The target is a HEPN domain-containing protein from the TACK group.

Target sequence: MPVRRKALDWLEMAEEYFKDCERDFRDSRYPSAVFHPEQSAQKTVKALIVALGFEPGKTHKPTIVFKALIAGGLVALEKPLMKLLDRVILYATTLENQGTMPRYGWETVDRIVKPSELYDGEKTGLLMENARAVLDTARELIGELDC

Starting binder sequence: SPSDYAKQAIIVIIKAINVLDEEEIKEVFEAFAGKDDGKVTIEEIEELLEEAKKEGNDEVAKLLQRLLDFLKKYGGKEFSFDTVYKVLIELKNQ

Here is the predicted structure of the unmutated complex.
Amino acid sequence: MPVRRKALDWLEMAEEYFKDCERDFRDSRYPSAVFHPEQSAQKTVKALIVALGFEPGKTHKPTIVFKALIAGGLVALEKPLMKLLDRVILYATTLENQGTMPRYGWETVDRIVKPSELYDGEKTGLLMENARAVLDTARELIGELDC
Amino acid sequence: SPSDYAKQAIIVIIKAINVLDEEEIKEVFEAFAGKDDGKVTIEEIEELLEEAKKEGNDEVAKLLQRLLDFLKKYGGKEFSFDTVYKVLIELKNQ
């Protein structure tokens, strides 16, 4: 099925980014380690949107597209599968909310707070585990969808 | 297909209009429309309206009818996503 192929392609890209995250985390490259799980989560959510038969669009915040599909009643799955979706959206949204900070930091009136000042091992590790949860939950959900 | 993208964007926004804020509506629209892509016809919106009526979704049907009425004042049969987006924001704020 073309829908399943495309969904798996998105998921494989997400897995590649997650492996890059693990490498960067192991090397204590924390801003880079946050960028990769954010990318992994974006691709994972796009995989789910495609697996459900919808277009993911061109966006860096596919969780908003997904939330809109659910809120519009266009996604109607059995309650256990809907719980998996809610979990994916929760964790993926946390990663999306990092925004551009892993790459650009944030600018104040007087200076730029650098990404290395914003991300340490503890915070990065939590974000990496969020991305792992997104990826693992999406694998389970796509496996339950006969797509 | 561009026609499928247009219909998906419109129905998603209409069905979720009371849940989404303006920035979320913009994100949904930009995800499907892009700057220069995507147009929607009056006929496509009429198809969505008929589907909403068959589903008994009175609120969606009312919003789609208001969208149609507004677009028909422009006098065309095909509209850019940018035009449709601006009308949807106007309708939400009423």

All structures and effects described here come from computation, and none has been measured by experiment.

## Design 1: Y5K and A16N

Two replacements go into the binder's first helix, where Y5 rests against the target's E55 and A16 against its A71. The predicted effect on binding is sharply downward. No reliable bound arrangement emerges, and the pair alone cannot tell us which replacement is responsible. The starting binder remains the working design.

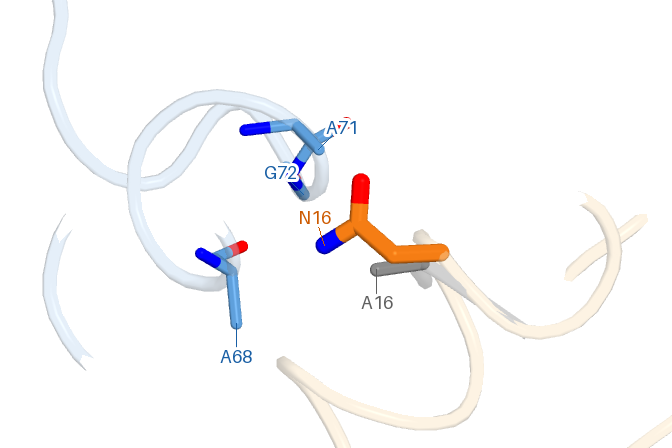
A16N laid onto the earlier pose near target A68, A71 and G72, with the old side chain gray, the new one orange and target residues blue. These views use one predicted model apiece and draw its polar contacts as dashes; the text goes by what most predictions agree on, which may be fewer bonds.

## Design 2: V12A

The binder's V12 touches A68 and L74 of the target. Trimming it to alanine weakens predicted binding. The complex has no dependable pose, perhaps because a lone methyl group leaves this hydrophobic spot underfilled.

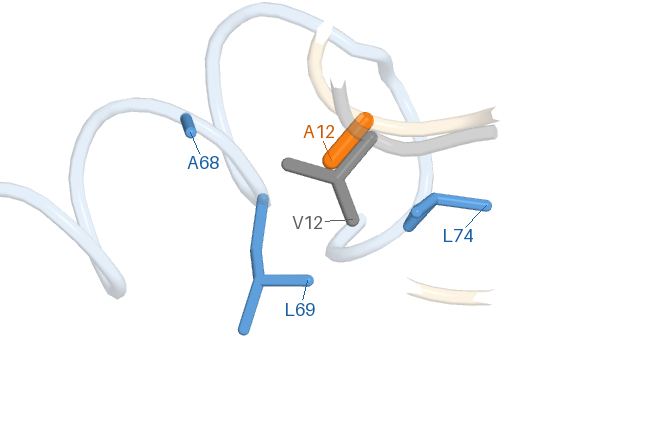
V12A beside target A68, L69 and L74.

## Design 3: A16N

This time the binder's A16, which meets target A71, is replaced alone. With A16N, the target is expected to find the binder a looser partner. Its placement is uncertain, and a larger, polar amide probably sits poorly against the target's alanine. The drop is smaller than in design 1, suggesting that Y5K added harm there.

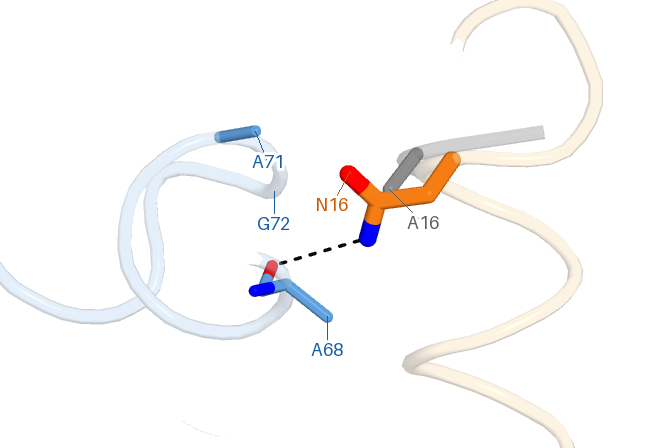
A16N near target A68, A71 and G72.

## Design 4: Y5F

Y5F removes the hydroxyl from the binder ring that lies against target E55. What it produces is essentially unaltered predicted binding. Phenylalanine keeps the contact, so the hydroxyl seems dispensable. With nothing gained, the working design keeps Y5.

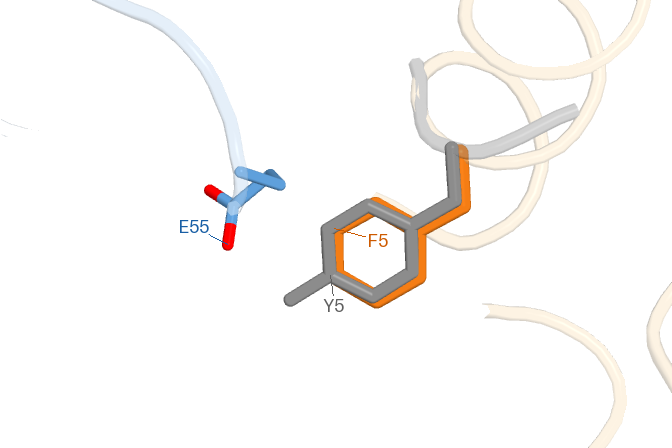
Y5F next to target E55.

## Design 5: V12I

V12I adds one carbon to the binder side chain that meets target A68 and L74. The variant is predicted to bind the target better.

I12 now touches A68 and L69, and its neighbours adjust: binder I11 picks up L74, A16 shifts from A71 to A68, and V28 reaches I64. The extra carbon probably fills the space against the target helix more snugly. This becomes the working design.

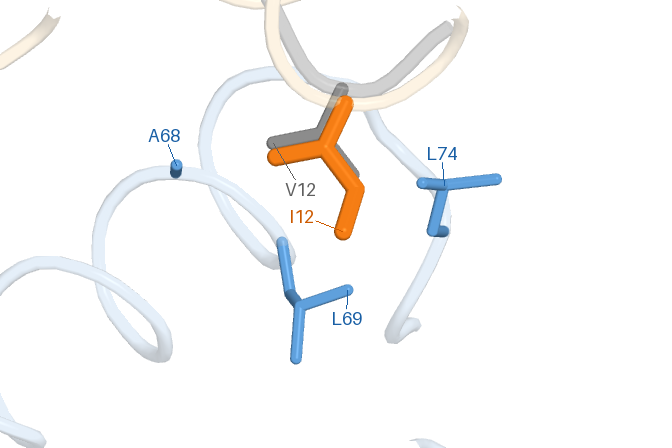
V12I with target A68, L69 and L74.

## Design 6: K15Q and F32I

In the working design, K15 lies against target G72 and L74, while F32, on the second helix, covers target E55, P56, G57 and V65. With both replaced, predicted binding falls steeply. No convincing pose is found. Losing the broad ring could be costly, as could losing lysine's reach, but the two effects cannot be separated.

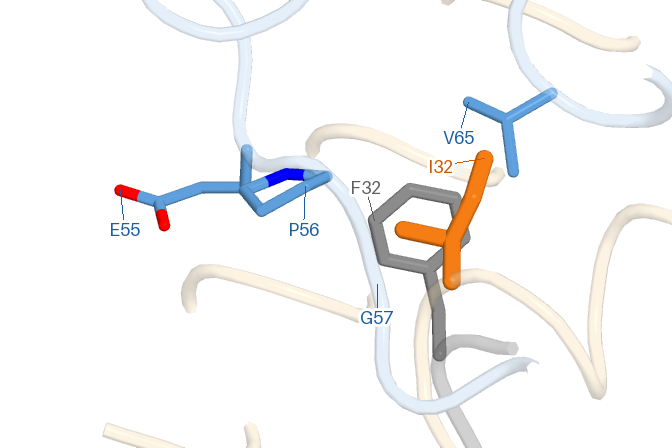
F32I among target E55, P56, G57 and V65.

## Design 7: V19W

The binder's V19 touches target A71. Swapping in tryptophan leaves modelled binding about as it is. W19 still meets only A71, while binder A16 regains A71 and V28 loses I64. There seems to be room for bulk here but no reward for it, and V19 stays.

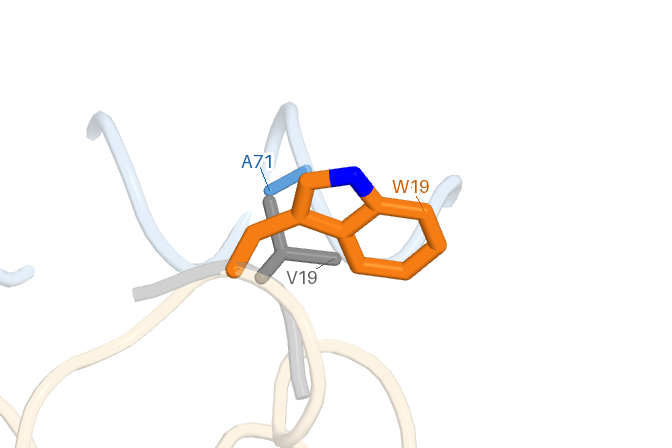
V19W beside target A71.

## Design 8: F32E

F32E puts a carboxylate in place of the binder ring that spans target E55, P56, G57 and V65. The target should find this a looser partner, according to the prediction. The binder has no well-defined position. Glutamate likely covers the patch poorly, and its charge may also repel E55.

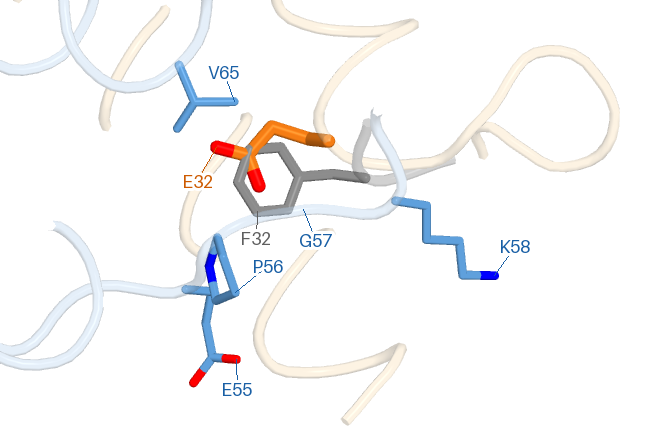
F32E near target E55, P56, G57, K58 and V65.

## Design 9: I12F

The binder's I12 sits against target A68 and L69. Replacing it with phenylalanine gives weaker predicted binding, with no trustworthy pose. Since alanine also fared poorly, the site appears to have a preferred size: isoleucine fills it, while a rigid ring probably crowds it.

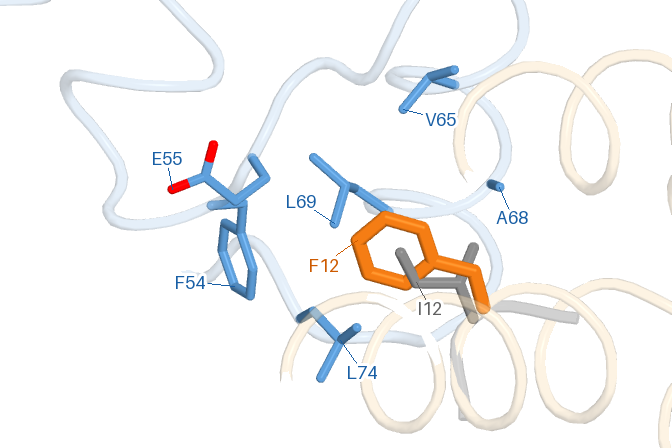
I12F amid target F54, E55, V65, A68, L69 and L74.

## Design 10: A31P

The binder's A31 makes a backbone-to-backbone hydrogen bond with target K58 and touches T59. The A31P variant is predicted to bind far worse, and it cannot be placed with confidence. Proline restricts the backbone and lacks an amide hydrogen, so it may distort the second helix just where it meets the target loop.

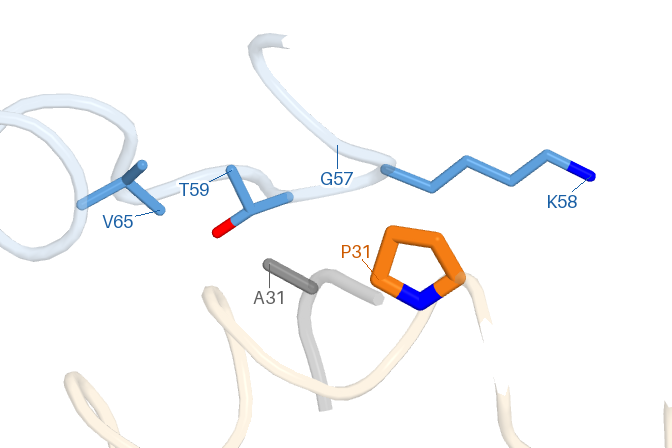
A31P laid onto the earlier pose near target G57, K58, T59 and V65.

## Design 11: F32K

F32K brings a positive charge to the binder position facing target E55, P56, G57 and V65. Predicted binding moves downward, and the pose is unresolved. Lysine could in principle pair with E55, yet both charges have now fared poorly here. That points to loss of the ring as the main problem.

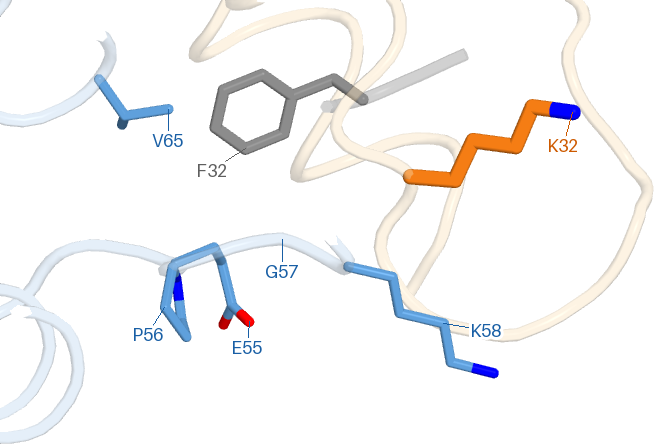
F32K near target E55, P56, G57, K58 and V65.

## Design 12: E30L

The binder's E30 only grazes target K58. E30L leaves expected binding much the same. Leucine is just as distant, and binder E24 loses its contact with I64. Position 30 is probably too peripheral for its chemistry to matter much, and E30 is retained.

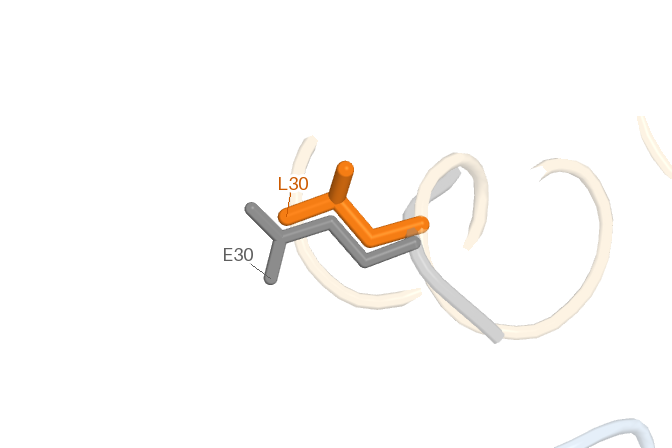
E30L, with no target residue close enough to be drawn.

## Design 13: K15R and E27I

The binder's K15 contacts target G72 and L74, and its E27 contacts target I64. With both replacements built in, the target is predicted to find a tighter partner.

R15 keeps lysine's contacts and adds a hydrogen bond to the backbone of G72, at the end of the target helix. I27 keeps I64 and also reaches K61. Arginine is a good donor for exposed carbonyls, and isoleucine suits a greasy neighbour, so either or both could explain the gain. Both join the working design.

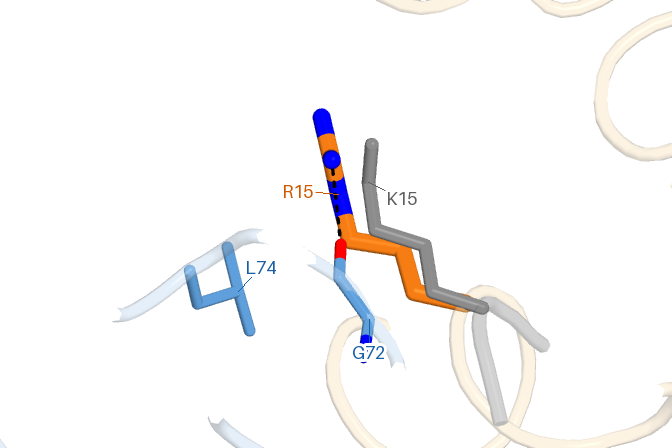
K15R beside target G72 and L74.

## Design 14: Q8R

The binder's Q8 rests on target F54 and E55 and hydrogen-bonds to the E55 backbone. What Q8R produces is tighter predicted binding.

The local contacts do not explain it. R8 merely brushes E55, binder Y5 loses E55, and I11 loses L74, although binder E24 gains target K67. Longer-range attraction to E55 or a small shift of the binder might contribute. Q8R is carried into the working design.

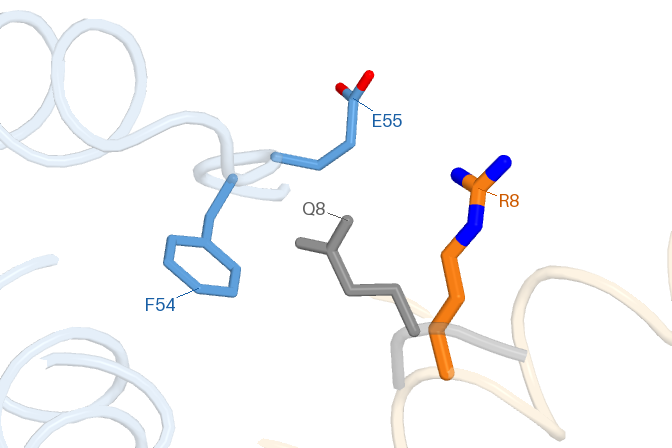
Q8R near target F54 and E55.

## Design 15: A31G

A31G strips the methyl group from the binder residue that touches target T59 and bonds to the K58 backbone. The variant binds worse in the model. The hydrogen bond survives, but the T59 contact goes. Alanine probably offers both a little packing and a helix-friendly backbone, which neither glycine nor proline matches.

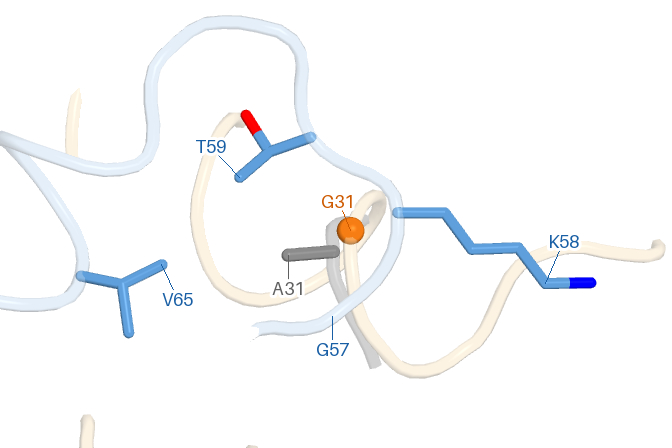
A31G with target G57, K58, T59 and V65.

## Design 16: F32Y

F32Y adds a hydroxyl to the binder ring over target E55, P56, G57 and V65. Predicted binding shows no clear movement. Y32 gains a hydrogen bond to the E55 backbone and loses P56, keeping the other contacts. The trade looks even, consistent with the ring being what matters, and F32 stays.

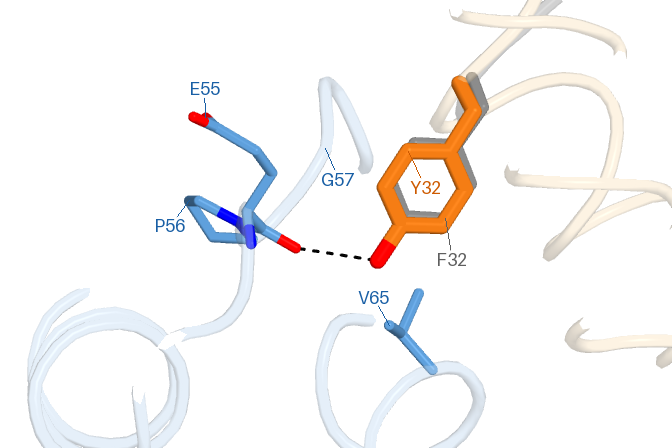
F32Y among target E55, P56, G57 and V65.

## What the target wants

The best design overall is design 14, carrying Q8R, V12I, K15R and E27I. It is predicted to bind far better than the starting binder, with a confidently modelled interface.

Final sequence: SPSDYAKRAIIIIIRAINVLDEEEIKIVFEAFAGKDDGKVTIEEIEELLEEAKKEGNDEVAKLLQRLLDFLKKYGGKEFSFDTVYKVLIELKNQ

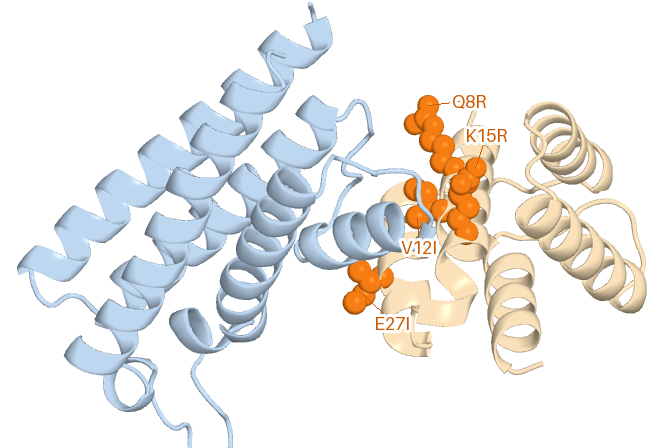
The final complex, with the target pale blue, the binder pale orange and side chains that differ from the start as orange spheres.

The predictions favor closely fitted nonpolar side chains along the target's helix from I64 to G72. Binder position 12 does best with isoleucine against A68 and L69, while alanine appears too small and phenylalanine too large. Position 16 prefers alanine to asparagine against A68 and A71. Binder L20, I27 and V28 extend the packing over K67, A68 and I64, and E24 forms a salt bridge with K67, though none of these was tested alone.

At the target's loop from E55 to T59, the predictions favor an aromatic ring at binder position 32 and alanine at 31, with its backbone bond to K58. Avoid glutamate or lysine at 32, and proline or glycine at 31.

Around the edges, arginine is favored at binder position 8, for unclear reasons, and at 15, where it bonds to target G72 but shares credit with I27. Extra bulk at 19 and a hydrophobic side chain at 30 bring no predicted benefit.